Researcher: The target is the bacterial SsrA-binding protein: MATKIIPNKRIIVQNRKVKYDYHLEEFFDAGIVLFGSEIKSLRAGKASVLDAYAEVKNGEVHLVNSYIAEYNNANKFNHDPYRIRKLLLHKKEIKRLDGKLRNKGLTLAVLSIYFNHRNLAKIEIALARGKKAYDKREVEKKQDWEREKSRVMRDKHKNL

The starting minibinder is: SEEKLEEIADAVEAAVKELGEQLGLVGAGDANYDEEDKTLILWVQLYSDDDEDPNRAINPLIEIPGVDLN

Predicted structure:
């Protein structure tokens, strides 16, 4: 009997709505800087990314509006459930995201938080273009048309 | 190769788990490779499993350029 090795990816939370609300262009896997209390709550499935997004600021990527429940009302320390969390990506990826997100039609959507087969907490994020991005693309096409039209009109004027 | 990368990931995981034992922390580790820029990427997670002190955690990402796995 042949045994196929399938990567064990334990999805903890996901936002299934994102793929219906957006066109997803590029996918990235990132690490997450977490407290121990947050890791424990994640393992218990007490988290949500339904309102979460990522942003690039000062060469860093941050996870915003992700919810990780307080762990068991610990007496000494607990985290803020909506704490802004640093994401860990290759520098090449951060530069690419920073460049792409200059396009006002793009956002960095959060798809899922999972533990990989080596028990690392990871997050799947994607460059996403929403329904209103179609309107922005039509505006950009119109702007490109206007620039091209203006260039053509200038060229005709020069030939006079 | 994939086999070399898997061996490196196993070694990173083992090293992080050993470090975790010495520090009283739970450890996880992995490695990925960017073929285009020949960069090995190490993922490290160390955290406290102690309900009395859950705050201790270290989550570095380490990039090592100039690695040829072929």
């Amino acid at each position: 009997m042949a045994t196929k090795i399938i990567p064990n990816k334990r999805i903890i939370v996901q936002n299934r709505k994102v793929k219906y609300d957006y066109h997803l262009e590029e996918f990235f896997d990132a690490g997450i800087v977490l407290f121990g209390s947050e890791i424990k709550s994640l393992r218990a499935g007490k988290a949500s990314v339904l309102d979460a997004y990522a942003e690039v600021k000062n060469g860093e990527v941050h996870l915003v509006n992700s919810y990780i429940a307080e762990y068991n009302n610990a007496n000494k320390f607990n985290h803020d459930p909506y704490r802004i969390r640093k994401l860990l990506l290759h520098k090449k990826e951060i530069k690419r995201l920073d460049g792409k997100l200059r396009n006002k039609g793009l956002t960095l959507a959060v798809l899922s938080i999972y533990f990989n087969h080596r028990n690392l907490a990871k997050i799947e994020i994607a460059l996403a273009r929403g329904k209103k991005a179609y309107d922005k693309r039509e505006v950009e096409k119109k702007q490109d048309w206007e620039r091209e039209k203006s260039r053509v009109m200038r060229d005709k004027h020069k030939n006079l | 190769s994939e086999e070399k990368l898997e061996e490196i990931a196993d070694a990173v995981e083992a090293a992080v788990k050993e470090l975790g034992e010495q520090l009283g922390l739970v450890g996880a580790g992995d490695a990925n490779y960017d073929e285009e820029d020949k960069t090995l990427i190490l993922w490290v997670q160390l955290y406290s499993d102690d309900d009395e002190d859950p705050n201790r955690a270290i989550n570095p990402l380490i990039e090592i350029p100039g690695v040829d796995l072929n």

Modeller: All structures and outcomes here are predicted rather than measured, so real binding may differ.

Researcher: What happens with binder Glu6 to Lys in helix 1, plus Tyr47 to Phe in strand 2?

Modeller: Predicted binding is essentially unchanged, so the starting design remains the current lead. Lys6 gives up a salt bridge to target Arg118. Phe47 still rests on target Gly36 and Ile39 but lacks the hydroxyl that bonded to Arg43.

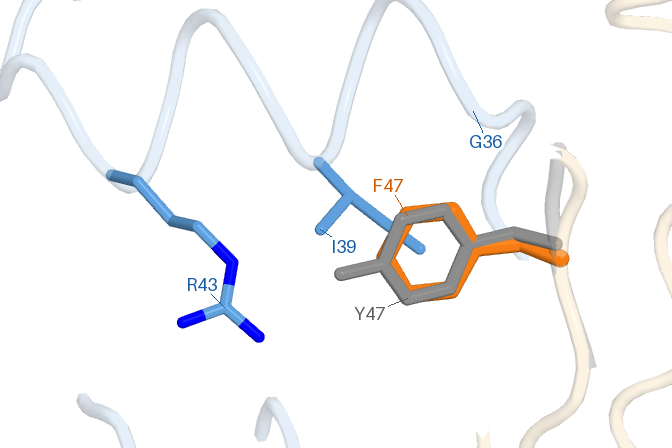
Tyr47 to Phe beside target Gly36, Ile39 and Arg43, with the old side chain gray, the new orange and the target blue. Throughout, dashed lines are the polar contacts of just the one model drawn; the text goes by what most predictions agree on, which may be fewer bonds.

Researcher: And Asp49 to Gln, in the binder loop after strand 2?

Modeller: It comes out level and is not kept. Either residue hydrogen-bonds to target Lys40 through its backbone, which may explain the tolerance.

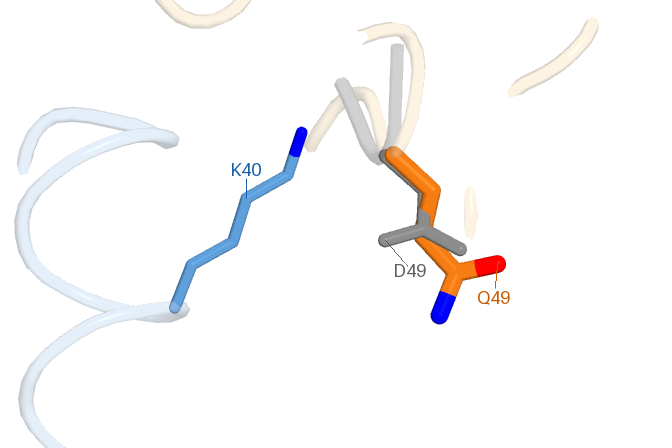
Asp49 to Gln beside target Lys40.

Researcher: What about Asn55 to Gly in that loop?

Modeller: This is predicted to improve binding and becomes the current lead. Asn55 lay against target Phe77, which glycine only grazes, but binder Glu52 gains backbone hydrogen bonds with target Asn75 and Lys76, and binder Asp53 meets that lysine. Glycine's flexibility may let the loop settle more closely.

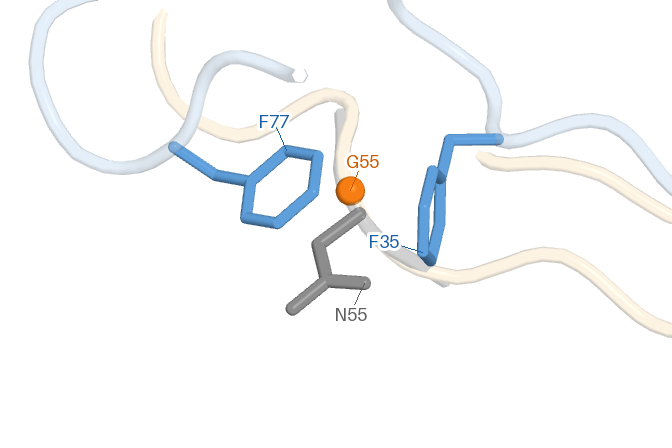
Asn55 to Gly near target Phe35 and Phe77.

Researcher: Suppose binder Glu6 goes to Arg and Tyr47 to Met?

Modeller: The mutant comes out behind in the prediction and is dropped. Arg6 loses the salt bridge to target Arg118. Met47 touches target Ile39 and Lys40, giving up Gly36 and the Arg43 hydrogen bond. Since the earlier Lys and Phe pair was tolerated, the missing ring may matter, but neither substitution is isolated.

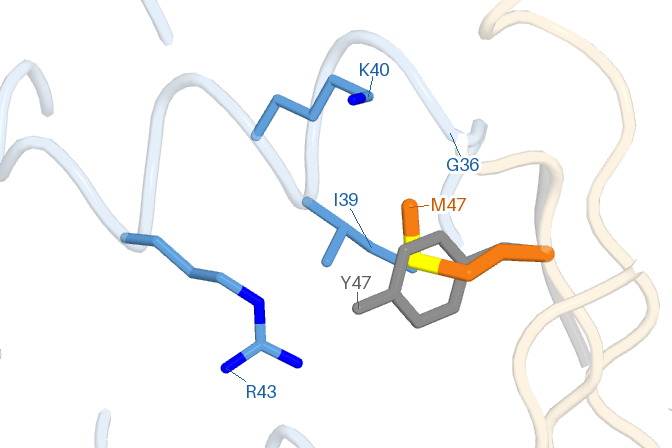
Tyr47 to Met among target Gly36, Ile39, Lys40 and Arg43.

Researcher: How does Glu21 to Lys fare, in the binder's first helix?

Modeller: The calculation shows no real difference, and Glu21 stays. Neither side chain makes a lasting target contact.

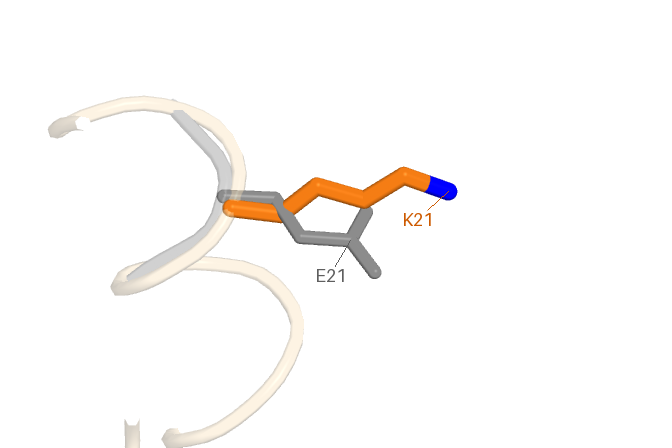
Glu21 to Lys, with no target residue close enough to draw.

Researcher: And Thr39 to Ile, on binder strand 2?

Modeller: It is disfavored by the calculation and set aside. Both side chains lean on target His90, while binder Asp37 trades its hydrogen bond with that histidine for a salt bridge to target Lys92. These contacts do not clearly explain the setback.

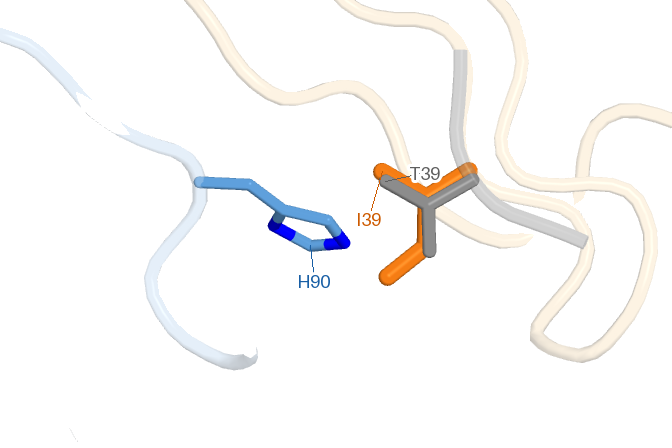
Thr39 to Ile against target His90.

Researcher: What if Thr39 to Ile comes with Ala9 to Arg, in binder helix 1?

Modeller: The pair comes out ahead in the prediction, and both enter the current lead. The changes around target His90 repeat, while Arg9 puts a positive charge near target Arg118, which alanine scarcely reached. Isoleucine alone was unfavorable, so the gain points to Arg9, though neighboring like charges do not explain it.

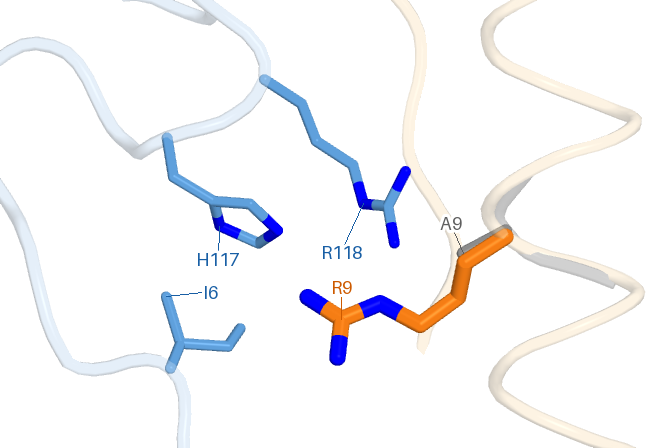
Ala9 to Arg near target Ile6, His117 and Arg118.

Researcher: What about binder Ile39 to Ser, with Glu63 to Met in strand 3?

Modeller: They are predicted to impair binding greatly and are discarded. Ser39 replaces packing on target His90 with a hydrogen bond. Met63 still touches that histidine but loses glutamate's hydrogen bonds to it and to the target Lys91 backbone. Disrupting this polar network is a plausible cause, though either substitution could contribute.

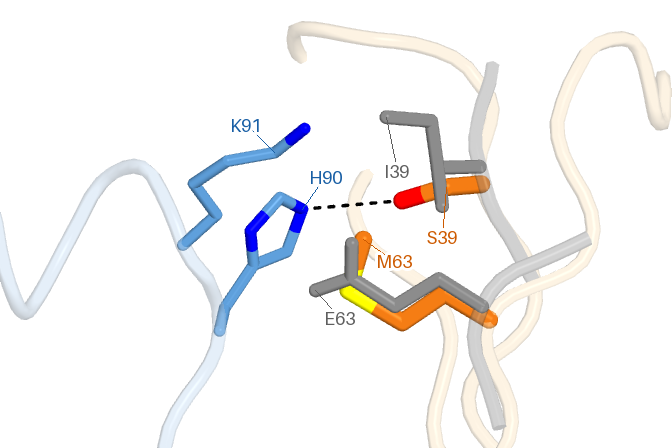
Glu63 to Met and Ile39 to Ser beside target His90 and Lys91.

Researcher: And Asp34 to Tyr, on binder strand 1?

Modeller: The calculation disfavors it, so Asp34 stays. Tyrosine reaches target Met1 and Glu93 but gives up the His90 hydrogen bond and Lys92 salt bridge. Binder Glu36 also loses its bridge to that lysine, suggesting that charge pairing is worth more here than added surface.

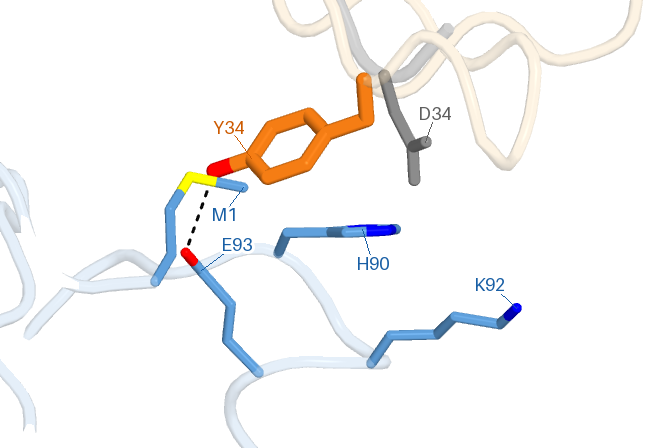
Asp34 to Tyr among target Met1, His90, Lys92 and Glu93.

Researcher: What does Gly29 to Ala do on the same strand?

Modeller: Predicted binding holds steady, and glycine is retained. Both residues only brush target Arg118 and Leu120, so the methyl group seems to add little.

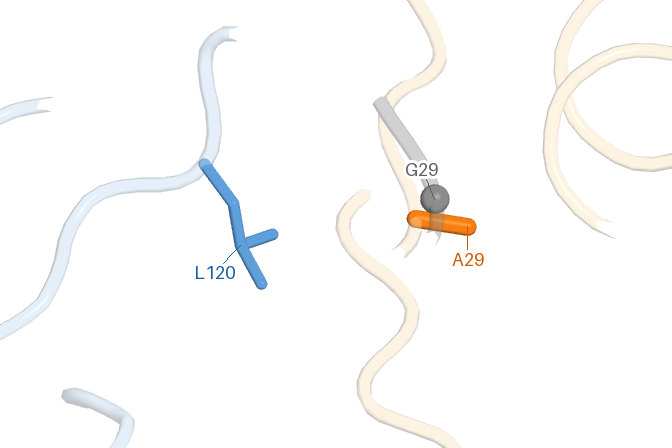
Gly29 to Ala near target Leu120.

Researcher: How about binder Gly29 to Glu together with Glu6 to Val?

Modeller: This mutant falls behind in the prediction and is not adopted. Glu29 gains a salt bridge and a backbone hydrogen bond to target Arg118, but binder positions 6 and 10 lose their bridges to it. The new pairing may not repay the helix's losses.

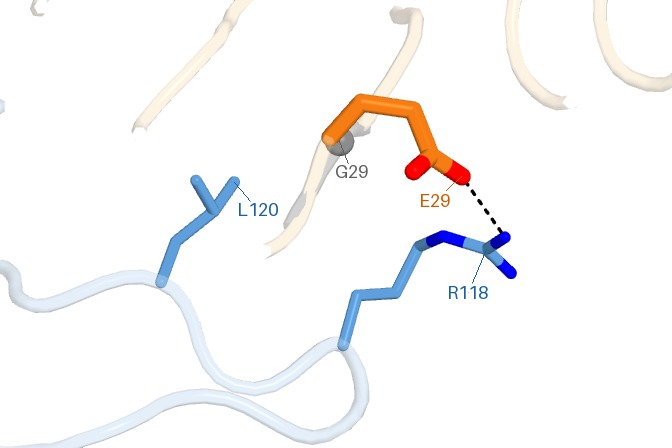
Gly29 to Glu beside target Arg118 and Leu120.

Researcher: And two binder loop substitutions, Asp37 to Asn and Asp51 to Gly?

Modeller: They are strongly disfavored by the calculation, and both aspartates stay. Asn37 loses the salt bridge to target Lys92. Gly51 gives up the bridge to target Lys40 and hydrogen bonds with Tyr71 and Ala74. Two charge pairs vanish together, so their costs cannot be separated.

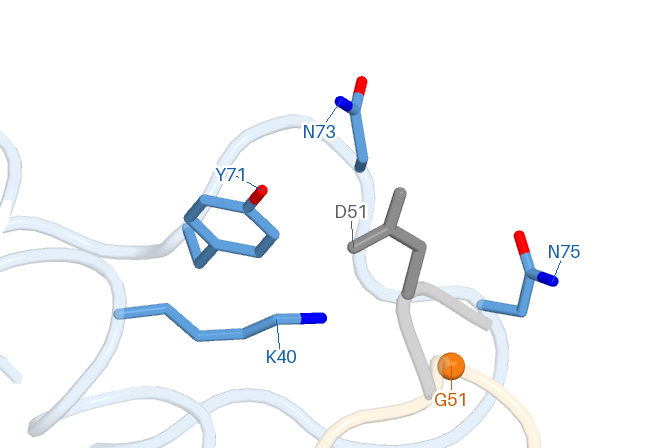
Asp51 to Gly near target Lys40, Tyr71, Asn73 and Asn75.

Researcher: What about Glu2 to Asp in binder helix 1, with Asn59 to Lys in the long loop?

Modeller: The pair comes out far behind in the prediction and is rejected. Position 2 has no stable target contact either way. Asn59 sat against target Val33 and hydrogen-bonded to the Leu34 backbone, and lysine does neither, making it the likelier cause.

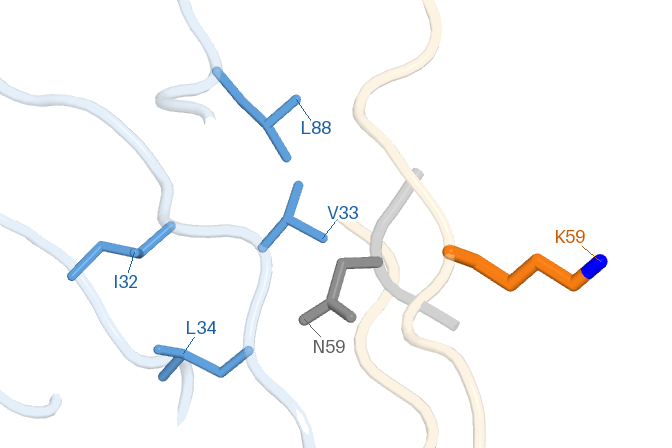
Asn59 to Lys near target Ile32, Val33, Leu34 and Leu88.

Researcher: And Trp43 to Asp, on binder strand 2?

Modeller: It is predicted to impair binding severely, so tryptophan stays. The broad ring covered target Ala30, Gly31, Leu88, Leu120 and Lys122. Aspartate offers only a salt bridge to that lysine, apparently a poor exchange for covering a largely nonpolar patch.

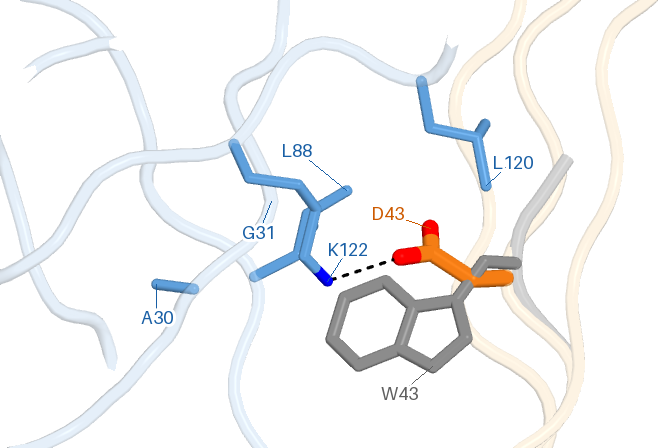
Trp43 to Asp facing target Ala30, Gly31, Leu88, Leu120 and Lys122.

Researcher: What does Pro54 to Leu do in the binder's long loop?

Modeller: It is favored by the calculation and joins the current lead. Leucine keeps proline's backbone hydrogen bonds with target Gly36 and Ser37 and its packing against Ser37, Lys40 and Ala74, while adding packing against Gly36 and Tyr71. The longer nonpolar side chain probably fills this site better.

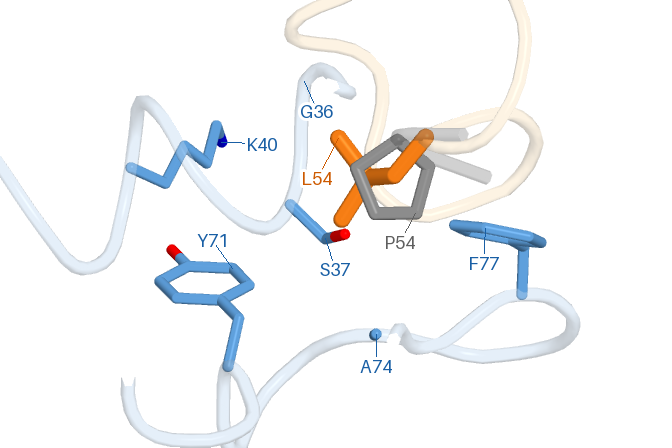
Pro54 to Leu among target Gly36, Ser37, Lys40, Tyr71, Ala74 and Phe77.

Researcher: And binder Asn59 to Met?

Modeller: The prediction is about even, and Asn59 remains. Methionine loses the hydrogen bond to the target Leu34 backbone but lies against both Val33 and Leu34. Unlike lysine, it stays in contact, so packing may stand in for the bond.

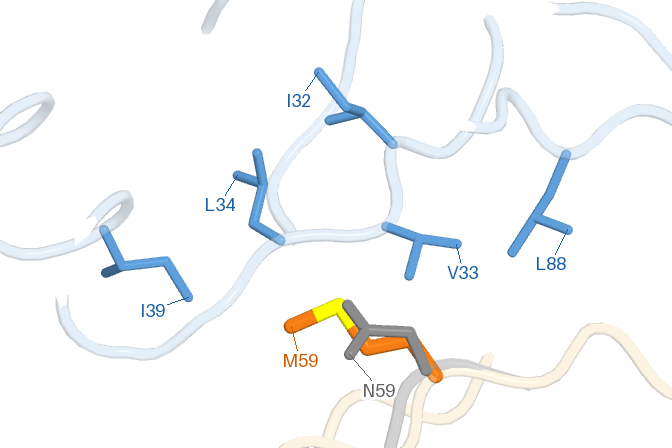
Asn59 to Met near target Ile32, Val33, Leu34, Ile39 and Leu88.

Researcher: What about binder Asp37 to Tyr, with Leu61 to His in strand 3?

Modeller: The calculation heavily disfavors this mutant, and neither substitution is kept. Tyr37 touches target His90 and Lys92, but the salt bridges to that lysine from binder positions 34, 36 and 37 all disappear. His61 keeps leucine's contacts with target Leu88 and Leu89 and adds His90, placing a polar ring on nonpolar residues. Either change could be costly.

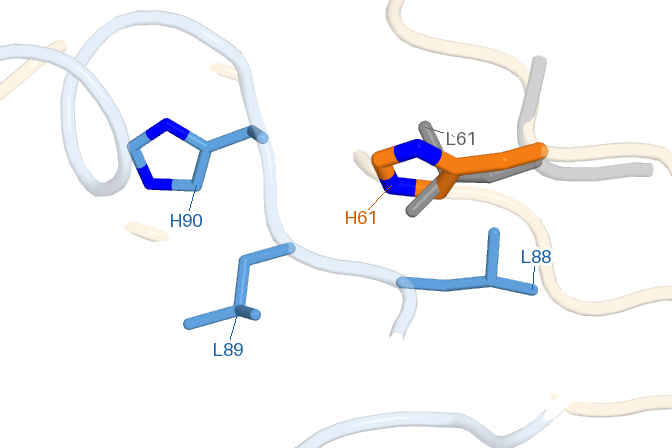
Leu61 to His beside target Leu88, Leu89 and His90.

Researcher: And Leu54 to Asp with Gly55 to Asp, in the binder loop?

Modeller: Together they are predicted to impair binding sharply, so the current lead stands. Asp54 has just a backbone hydrogen bond to target Lys40, losing leucine's packing and its bonds with Gly36 and Ser37. Asp55 picks up bonds to those two and presses on target Phe35 and Phe77, which glycine only skimmed. Lost nonpolar contact and the cost of burying charge may outweigh those gains.

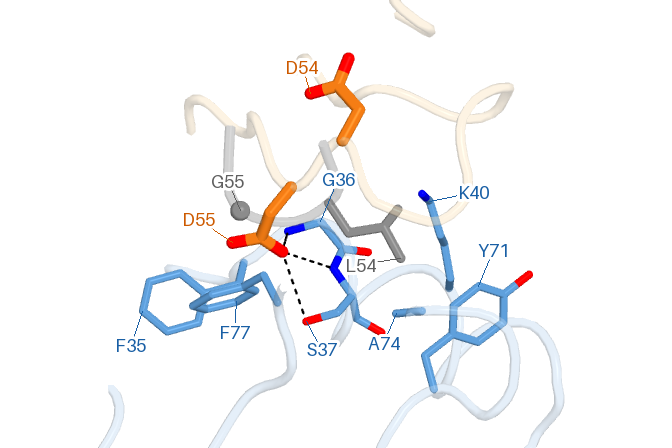
Leu54 to Asp and Gly55 to Asp among target Phe35, Gly36, Ser37, Lys40, Tyr71, Ala74 and Phe77.

Researcher: Which design is best overall?

Modeller: The one carrying Ala9 to Arg, Thr39 to Ile, Pro54 to Leu and Asn55 to Gly, which comes out far ahead of the start with a confidently predicted interface: SEEKLEEIRDAVEAAVKELGEQLGLVGAGDANYDEEDKILILWVQLYSDDDEDLGRAINPLIEIPGVDLN

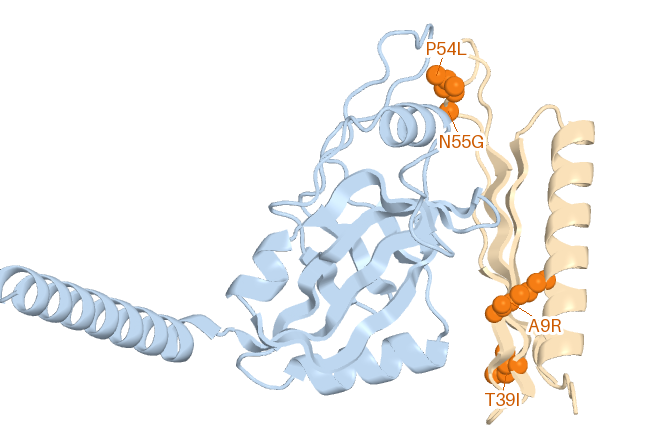
The final complex, with the target pale blue, the binder pale orange and side chains that differ from the start as orange spheres.

Researcher: What does this target want from a binder?

Modeller: The predictions favor a nonpolar center flanked by acids. Binder Trp43 covers the patch around target Leu88 and Leu120, with binder Leu61 alongside and an aromatic ring at 47 over target Gly36 and Ile39. The binder's long loop does best with leucine at 54 and glycine at 55, and accepts Asn or Met at 59.

Around this center, binder Asp34, Glu36 and Asp37 pair with target Lys92, binder Asp51 with target Lys40, and binder Glu63 bonds to target His90 and Lys91. Binder acids at 6, 10, 13 and 30 surround target Arg118, although the one at 6 appears dispensable. Binder Arg9 is favored alongside Ile39, for no evident structural reason.

The predictions argue against charges at binder positions 43, 54 and 59 and against stripping the acids that face the target's lysines, though much of that evidence comes from paired substitutions.